# A minibinder for a DUF1311 domain-containing protein from *Dyella choica*

Target, DUF1311 domain-containing protein (the sequence may be one domain of it): MFRKSSLVFSATLCIAAFTASAQESAQFSKCLDQAAGASGKMLECHKTEVGRWDPRLNAAYQTLLHRYKDKQRAQLQQEQRAWLKHHLSETHRLAAQPEDIGDAAFLQSESFELDDLITRTLALEKLVNQK

Starting binder, the first baseline: SKEEIKEIIAEIRKLIAKVRKDPSEENIDELEEYVDDKGWKFLDEIEEDDEDVGDLLDALFYLAVFAYRFVKYARFAQ

In silico complex, binder last:
């Protein structure tokens, strides 16, 4: 599997996030293939895939938020805000890397954003399915 | 405070609408600067205290993430 050798390359920064990216839709993979490395087209692929996952995250979070009461609800909200804070700050950090690496910084930021979103969504959906 | 959070949410929404109407570099930069100053930097400094503030903070956190994505997409669509 030629793509699995990328897991080793990413182990220090995004090992969990890139392994979670295997849950990306087939439509996303096809979109990236058709983009053939064109940054604008790849951005549209990422934007579309985020649009698939964002509603799933929100639905899972709202389900848990309505299910949980008192301390459990407050803890869920605190954990979600901690995740959102890290999600936003890390996305910013990756995009703000030196301009001399050009589109690489932007693509790293986009990859993290999508993988982190997928990972969080699946984690919350797992909790939804436990009850 | 609740009032401060509500004001920030309202301003971010207003700036998003402004960019949707006129996606100029000036309007995009204005939104980004506000989100940087009152969004994620403000969110780093906030400590939560009660449930009523918690729900409002949730709204602000989600809006800040949306606004940042919106800025990135609007800038690249130029």
């Amino acid at each position: 599997m030629f793509r699995k050798s990328s897991l080793v390359f990413s182990a220090t920064l995004c090992i969990a996030a890139f392994t979670a990216s295997a849950q990306e839709s087939a439509q996303f993979s096809k979109c990236l293939d058709q983009a053939a490395g064109a940054s604008g087209k790849m951005l549209e692929c990422h934007k579309t895939e985020v649009g698939r996952w964002d509603p799933r995250l929100n639905a899972a979070y709202q389900t848990l938020l309505h299910r949980y009461k008192d301390k459990q609800r407050a803890q869920l909200q605190q954990e979600q805000r901690a995740w959102l804070k890290h999600h936003l700050s890390e996305t910013h950090r990756l995009a703000a890397q030196p301009e001399d690496i050009g589109d690489a910084a932007f693509l790293q930021s986009e990859s993290f954003e999508l993988d982190d979103l997928i990972t969080r969504t699946l984690a919350l959906e797992k909790l939804v399915n436990q009850k | 405070s609740k009032e401060e959070i509500k004001e920030i949410i309202a301003e971010i929404r207003k700036l998003i609408a402004k960019v949707r109407k006129d996606p100029s570099e000036e309007n995009i930069d204005e939104l980004e600067e506000y989100v940087d100053d009152k969004g994620w930097k403000f969110l780093d400094e906030i400590e939560e205290d009660d449930e009523d503030v918690g729900d409002l903070l949730d709204a602000l956190f989600y809006l800040a993430v949306f606004a940042y994505r919106f800025v990135k997409y609007a800038r690249f669509a130029q």

All structures and outcomes here are a model's predictions; no assay has measured binding.

## Helix 3 and its approach

The first variant makes two replacements near the end of the binder's helix 3: lysine 72 to arginine and phenylalanine 76 to leucine. In the baseline, Lys72 packs against the target's Phe106 and forms salt bridges with its Glu110 and Glu113, while Phe76 rests on the target's Leu43 and Phe106. The pair is predicted to be strongly deleterious, and the baseline stands. The model no longer places the binder with confidence, so there are no new contacts to read. Arginine keeps the positive charge, so the loss of an aromatic ring at 76 may matter, but the two changes cannot be separated.

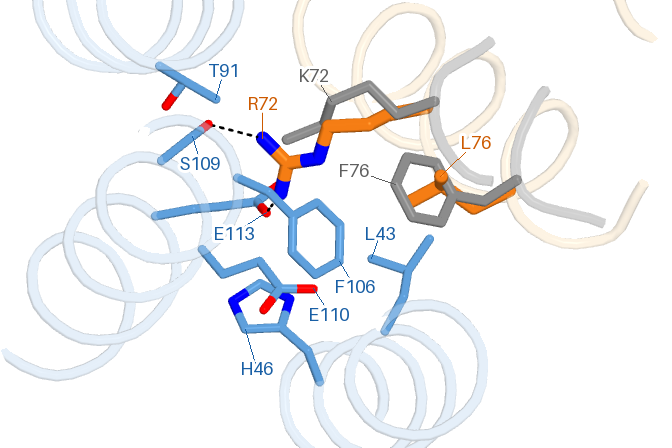
Lysine 72 to arginine and phenylalanine 76 to leucine near the target's Leu43, Phe106, Glu110 and Glu113, with old side chains gray, new ones orange and target residues blue. Only one of the repeated predictions is pictured each time, with dashes for its possible hydrogen bonds; the text counts only contacts that most of the models share.

The next variant combines aspartate 36 to glutamate, in helix 2, with phenylalanine 61 to aspartate, in helix 3. Asp36 only grazes the target's His92; Phe61 packs on Arg81, Leu84 and Lys85 of the target. This variant ranks far worse than the baseline, which is kept, and its placement is too uncertain to give contacts. An acid near Arg81 and Lys85 is not an obvious mismatch in charge, so the old contacts leave the result unexplained.

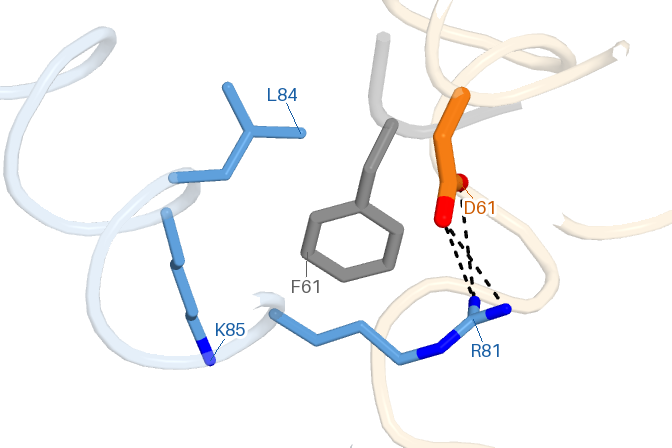
Phenylalanine 61 to aspartate beside the target's Arg81, Leu84 and Lys85.

Glutamate 48 to serine, in the loop before helix 3, is then paired with lysine 72 to glycine. Glu48 forms a salt bridge with the target's Arg81, and Lys72 has the Phe106, Glu110 and Glu113 contacts described above. Predicted affinity is much lower, so the baseline does not change. No reliable interface is modelled. Both replacements remove a charge that faces an opposite charge on the target, which probably hurts, though the share of each is unknown.

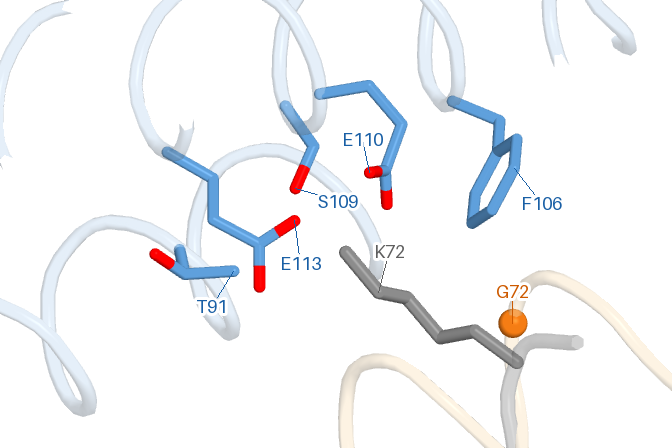
Lysine 72 to glycine near the target's Phe106, Glu110 and Glu113.

## The middle of helix 3 and the neighboring loop

Here phenylalanine 61 to serine joins valine 65 to leucine. Phe61 lies against the target's Arg81, Leu84 and Lys85; Val65 touches His87 and Leu88. The pair is predicted to be beneficial and becomes the new baseline. Ser61 makes only slight contact with Arg81 and Leu84, whereas Leu65 packs on Leu84. Arg69 loses its packing on the target's Glu113. A larger nonpolar side chain at 65 plausibly suits Leu84, but the gain belongs to the pair.

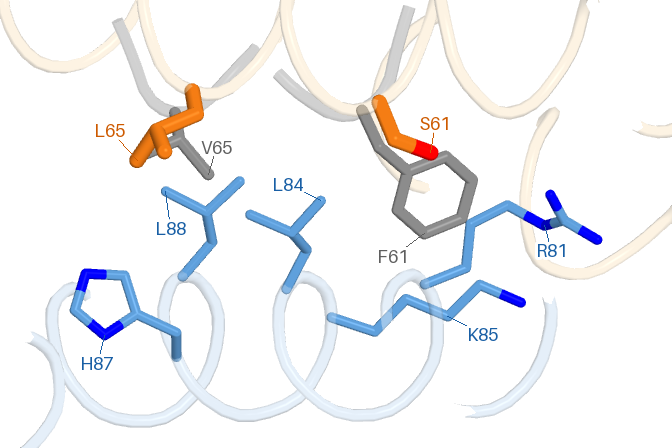
Phenylalanine 61 to serine and valine 65 to leucine, with the target's Arg81, Leu84, Lys85, His87 and Leu88.

Another variant changes aspartate 36 to alanine and lysine 72 to phenylalanine. Asp36 still has marginal contact with the target's His92, and Lys72 packs on Glu110 while pairing with Glu110 and Glu113. The combination is predicted to destabilize the complex severely; the baseline is retained. Phe72 packs on Phe106 and Glu110, and Arg69 gains a hydrogen bond to His87, but Ala36 has no steady contact and Glu51 loses its salt bridge with Arg73. The likely cost is the positive charge at 72, which an aromatic ring cannot replace beside two glutamates.

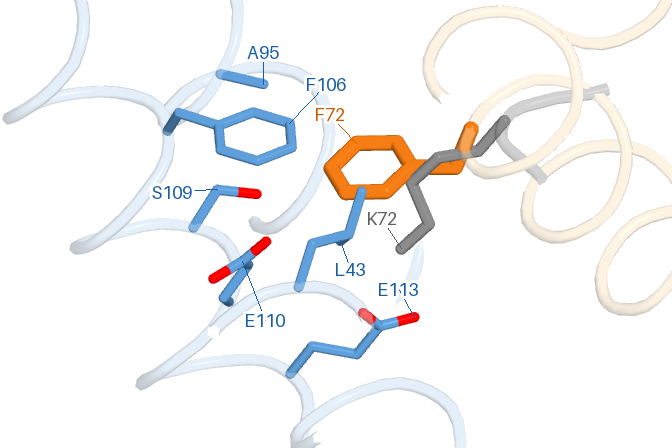
Lysine 72 to phenylalanine near the target's Phe106, Glu110 and Glu113.

Aspartate 44 to tyrosine, in the loop, comes with serine 61 to threonine. Asp44 forms a salt bridge with the target's Lys85, and Ser61 lightly touches Arg81 and Leu84. The variant ranks far below the baseline, which remains in place. The binder's position becomes uncertain. Tyrosine cannot supply the negative charge that faces Lys85, one possible reason among others, since threonine arrives at the same time.

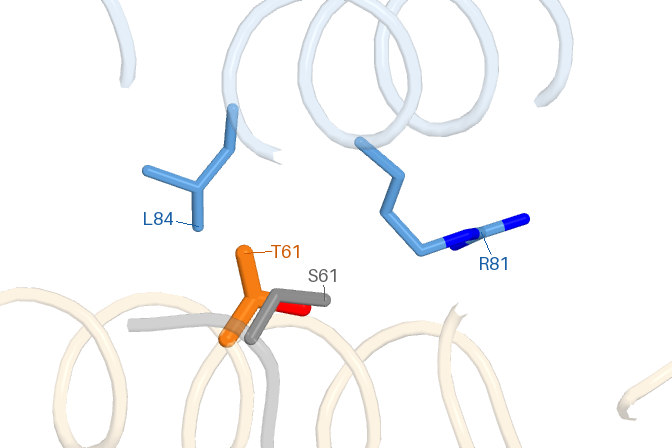
Serine 61 to threonine beside the target's Arg81 and Leu84.

Two small residues of helix 3 change next: glycine 54 to leucine and alanine 59 to isoleucine. Gly54 has slight contact with the target's Gln77 and Arg81; Ala59 has no steady contact. Predicted affinity is higher, and both replacements carry forward into the baseline. Leu54 packs on Ala74, Ile59 still does not touch the target, and the backbone of Glu45 gains a hydrogen bond to Arg81 as Asp58 loses its salt bridge there. Leucine probably helps by giving nonpolar Ala74 a nonpolar partner; what Ile59 adds is unclear.

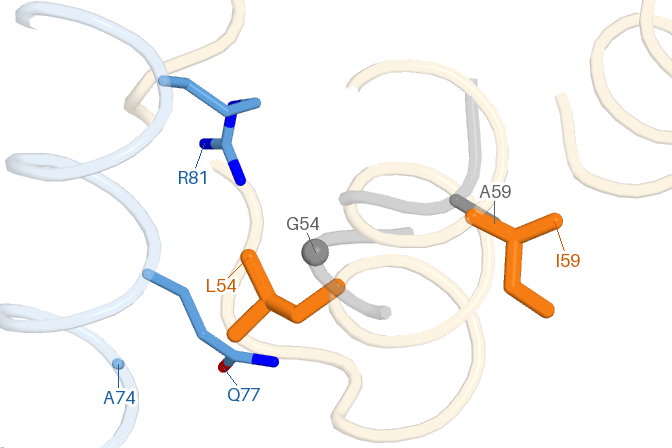
Glycine 54 to leucine and alanine 59 to isoleucine, with the target's Ala74, Gln77 and Arg81.

Asparagine now replaces aspartate 44, together with lysine 72 to glycine. Asp44 packs on and forms a salt bridge with the target's Lys85; Lys72 packs on Phe106 and Glu110 and pairs with Glu110 and Glu113. This is predicted to be highly deleterious, leaving the baseline as it was, and the model offers no dependable pose. Each replacement removes a charge, and glycine also removes the entire side chain facing Phe106, so position 72 may carry much of the loss.

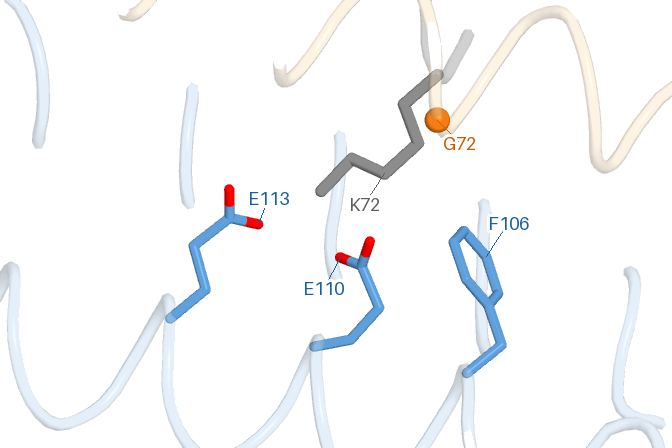
Lysine 72 to glycine beside the target's Phe106, Glu110 and Glu113.

## The far end of helix 3

Alanine 67 to glycine is tried with tyrosine 73 to tryptophan. Ala67 has no steady target contact, and Tyr73 packs on the target's Lys47. The variant ranks worse, so neither replacement is kept. Yet Trp73 packs on Leu43, Glu44, Lys47, Phe106 and Glu110, Leu65 gains packing on Leu88, and Lys72 gains a hydrogen bond to Ser109. The added contacts do not explain the loss; glycine's tendency to loosen a helix might.

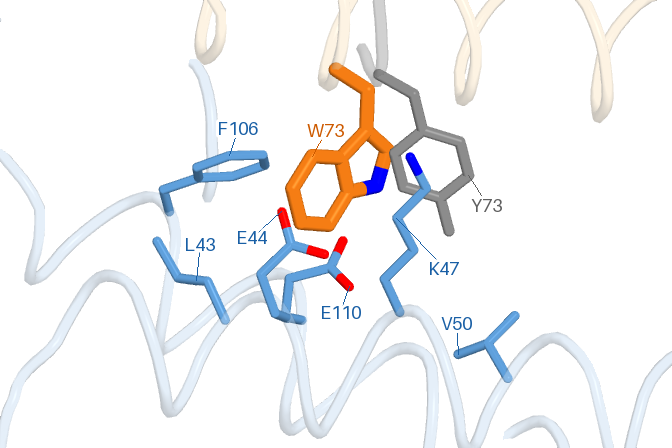
Tyrosine 73 to tryptophan among the target's Leu43, Glu44, Lys47, Phe106 and Glu110.

Phenylalanine 70 to leucine accompanies another lysine 72 to glycine. Phe70 has no steady contact with the target, while Lys72 keeps its contacts with Phe106, Glu110 and Glu113. The pair is predicted to be strongly destabilizing, and the baseline holds. Neither Leu70 nor Gly72 touches the target steadily. Losing lysine's charge and reach beside the glutamates is a likely cause, although Leu70 cannot be cleared.

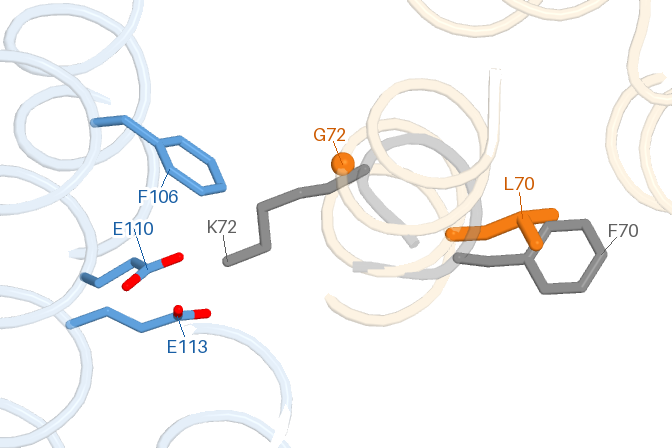
Phenylalanine 70 to leucine and lysine 72 to glycine, with the target's Phe106, Glu110 and Glu113.

Serine 61 to glutamine is then joined to tyrosine 73 to tryptophan. Ser61 barely meets the target's Arg81 and Leu84, and Tyr73 packs on Lys47. The result is predicted to be neutral, and the baseline is not replaced. The binder shifts on the target: Gln61 packs on Leu84, and Trp73 packs on Leu43, Lys47, Phe106 and Glu110, with a hydrogen bond to Glu110. Meanwhile Trp40, Asp44 and Leu54 lose their packing on Ser89, Lys85 and Ala74, respectively. Those losses may offset tryptophan's larger aromatic surface.

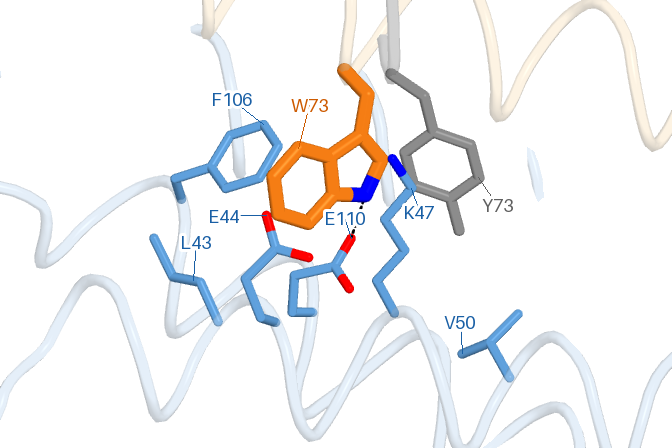
Tyrosine 73 to tryptophan near the target's Leu43, Lys47, Phe106 and Glu110.

## Trp40 and the start of helix 3

Leucine 54 to phenylalanine meets leucine 57 to glutamate. Leu54 packs on the target's Ala74, and Leu57 on its Arg81. Predicted affinity is far lower; the baseline is unchanged. Phe54 packs on Ala74 and Gln77, and Glu57 forms a salt bridge with Arg81, but the backbone of Glu45 loses its hydrogen bond to Arg81 and Asp58 loses its packing on Gln77. A matching charge at 57 evidently does not rescue the pair, perhaps because leucine's nonpolar surface is missed.

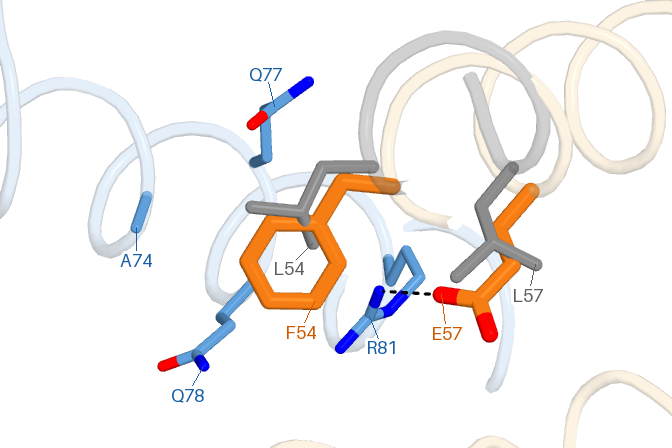
Leucine 54 to phenylalanine and leucine 57 to glutamate near the target's Ala74, Gln77 and Arg81.

Tryptophan 40 to asparagine, in helix 2, is combined with leucine 57 to aspartate. Trp40 packs on the target's Leu88 and Ser89; Leu57 packs on Arg81. The variant is predicted to be severely deleterious and is set aside, with no trustworthy placement. Asparagine is much smaller and more polar than tryptophan, a poor substitute beside Leu88, but the change at 57 may contribute as well.

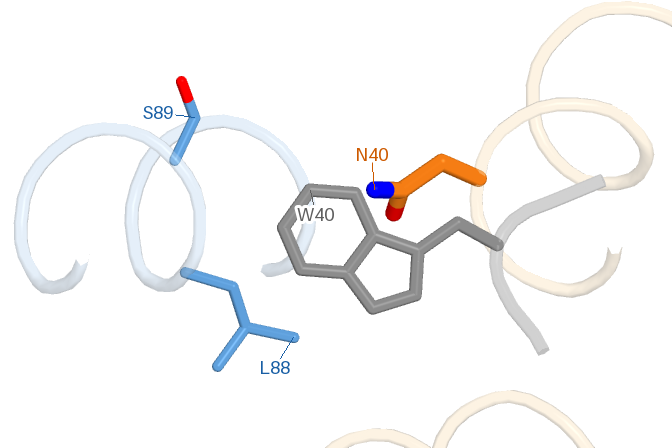
Tryptophan 40 to asparagine beside the target's Leu88 and Ser89.

Next come serine 61 to isoleucine and arginine 69 to methionine. Ser61 has only faint contact with the target's Arg81 and Leu84, while Arg69 packs on Val50 and forms salt bridges with Asp54 and Glu113. The pair ranks far worse, and the baseline persists. The modelled position is not reliable. Methionine cannot pair with the two acids, which likely accounts for part of the loss.

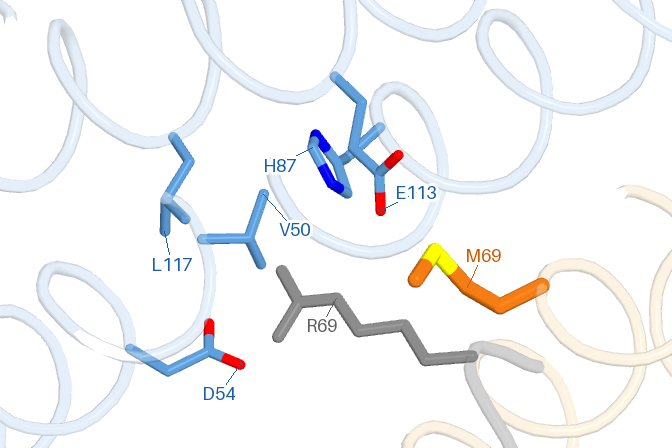
Arginine 69 to methionine near the target's Val50, Asp54 and Glu113.

Leucine 57 to tyrosine appears with aspartate 58 to glycine. Leu57 packs on the target's Arg81; Asp58 packs on and hydrogen-bonds with Tyr61 and Gln77. The complex is predicted to be greatly destabilized, so the baseline stays. The pose shifts: Tyr57 packs on and hydrogen-bonds with the target's Tyr61, also packing on its Leu65, while Gly58 barely reaches Asn58 and Gln62. Asp44 loses its contacts with Lys85. Glycine has no side chain to renew Asp58's hydrogen bonds, a probable cost.

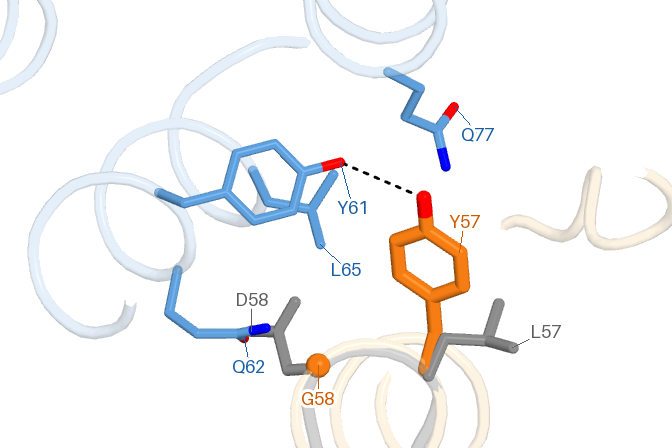
Leucine 57 to tyrosine and aspartate 58 to glycine near the target's Tyr61, Gln62, Leu65 and Gln77, with the old binder laid onto the new pose.

Leucine 57 to tyrosine returns, now with tyrosine 73 to aspartate. Leu57 packs on the target's Arg81 and Tyr73 on its Lys47. Again the prediction is strongly deleterious, and the baseline survives. No secure pose emerges. Aspartate could in principle attract Lys47, but it lacks tyrosine's aromatic surface, which may matter more here.

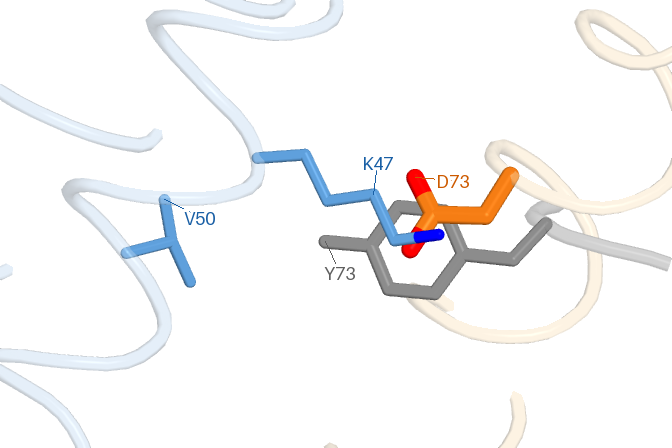
Tyrosine 73 to aspartate beside the target's Lys47 and Val50.

Leucine 54 to methionine is paired with serine 61 to threonine. Leu54 packs on the target's Ala74, and Ser61 lightly touches Arg81 and Leu84. This variant ranks far worse and is not carried forward. Met54 packs on Gln77 and Gln78, and Thr61 packs on Arg81 and Leu84, while Asp58 loses its packing and hydrogen bond with Gln77. That loss may contribute, but the contacts hardly account for so large a drop.

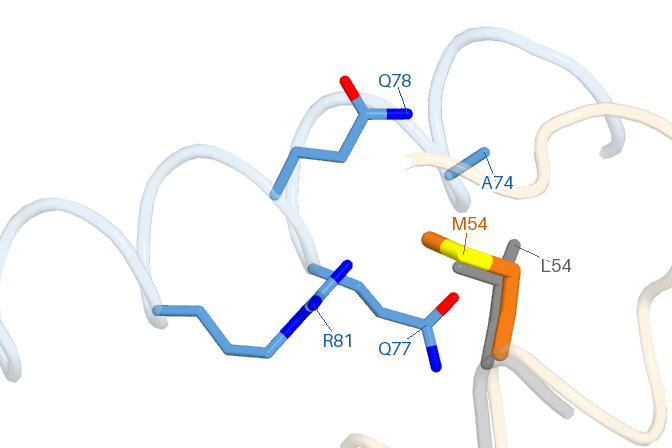
Leucine 54 to methionine near the target's Ala74, Gln77, Gln78 and Arg81.

## The loop, position 73 and the buried side

Aspartate 44 to asparagine is combined with tyrosine 73 to tryptophan. Asp44 packs on and forms a salt bridge with the target's Lys85; Tyr73 packs on Lys47. The pair is predicted to be beneficial and becomes the baseline. Asn44 only brushes Gln78 and Arg81, but Trp73 packs on Leu43, Lys47, Phe106 and Glu110. Trp40 gains packing on Leu84 and Lys85, and Glu32 a hydrogen bond to His92. Tryptophan's broad aromatic surface is a plausible source of the gain, though the pair is not separated.

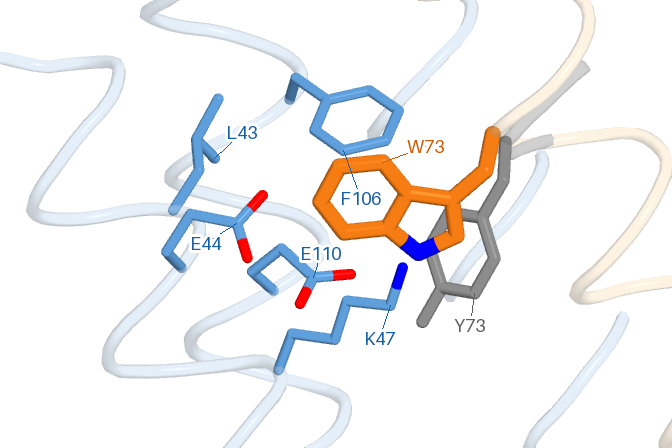
Tyrosine 73 to tryptophan near the target's Leu43, Lys47, Phe106 and Glu110, with the old binder laid onto the new pose.

Serine 1 to methionine and phenylalanine 66 to lysine both alter residues without steady target contact. The variant ranks worse than the baseline, which is retained. Met1 and Lys66 remain out of contact; Asn44 gains a hydrogen bond to the target's Lys85, while the backbones of Leu43 and Glu45 lose theirs to Arg81. A charged lysine in place of nonpolar Phe66 might disturb the binder's own packing, but the contacts cannot settle this.

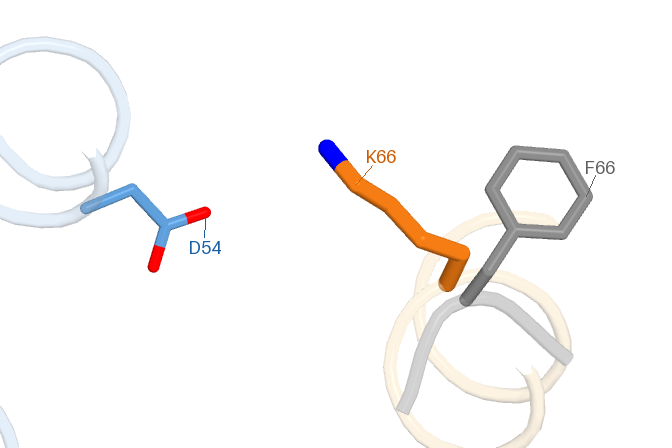
Phenylalanine 66 to lysine near the target's Asp54.

The overall best is therefore the design with asparagine 44 and tryptophan 73, which also carries Leu54, Ile59, Ser61 and Leu65. It ranks far better than the start.

Final binder: SKEEIKEIIAEIRKLIAKVRKDPSEENIDELEEYVDDKGWKFLNEIEEDDEDVLDLLDILSYLALFAYRFVKWARFAQ

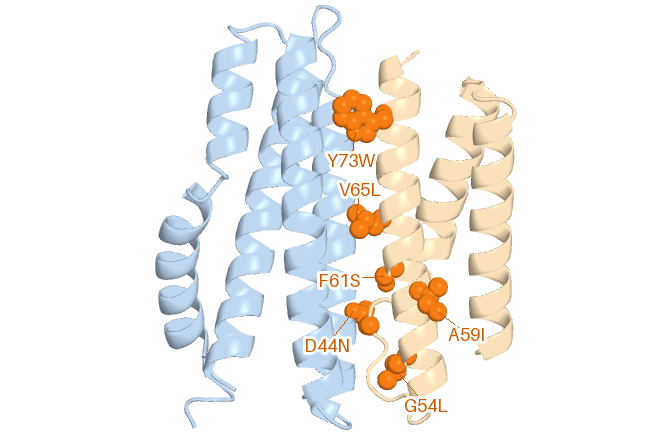
The whole final complex, with the target pale blue, the binder pale orange and side chains that differ from the start shown as orange spheres.

## What this target wants from a binder

The predictions favor a helix 3 that joins nonpolar contacts to well-placed charges. At 72, lysine is the safest choice: it reaches the target's Phe106 and pairs with Glu110 and Glu113. Glycine, phenylalanine and arginine there all appear in heavily losing pairs. Arginine 69, facing Asp54 and Glu113, also looks worth keeping, on the evidence of one pair.

At 73, a large aromatic is favored. Tryptophan gains contacts each time, yet its pairs range from worse to better, so its partners matter. Phe76 and Trp40 likewise offer aromatic surface, and the single pair that changes each fares badly.

Leucine is favored at 54, near Ala74, and at 65, near Leu84 and Leu88. At 57, leucine is best left alone, since acids and tyrosine there occur only in strongly losing pairs. Aspartate 58 is best kept for its hydrogen bonds to Tyr61 and Gln77.

Position 61 does not need a large side chain: serine sits in a winning pair and glutamine in a neutral one, whereas aspartate, threonine and isoleucine appear in losing ones. At 44, asparagine is acceptable alongside tryptophan 73, so the salt bridge to Lys85 seems dispensable. Above all, avoid stripping charge from 72 or 69, and be wary of altering Phe66 merely because it does not touch the target.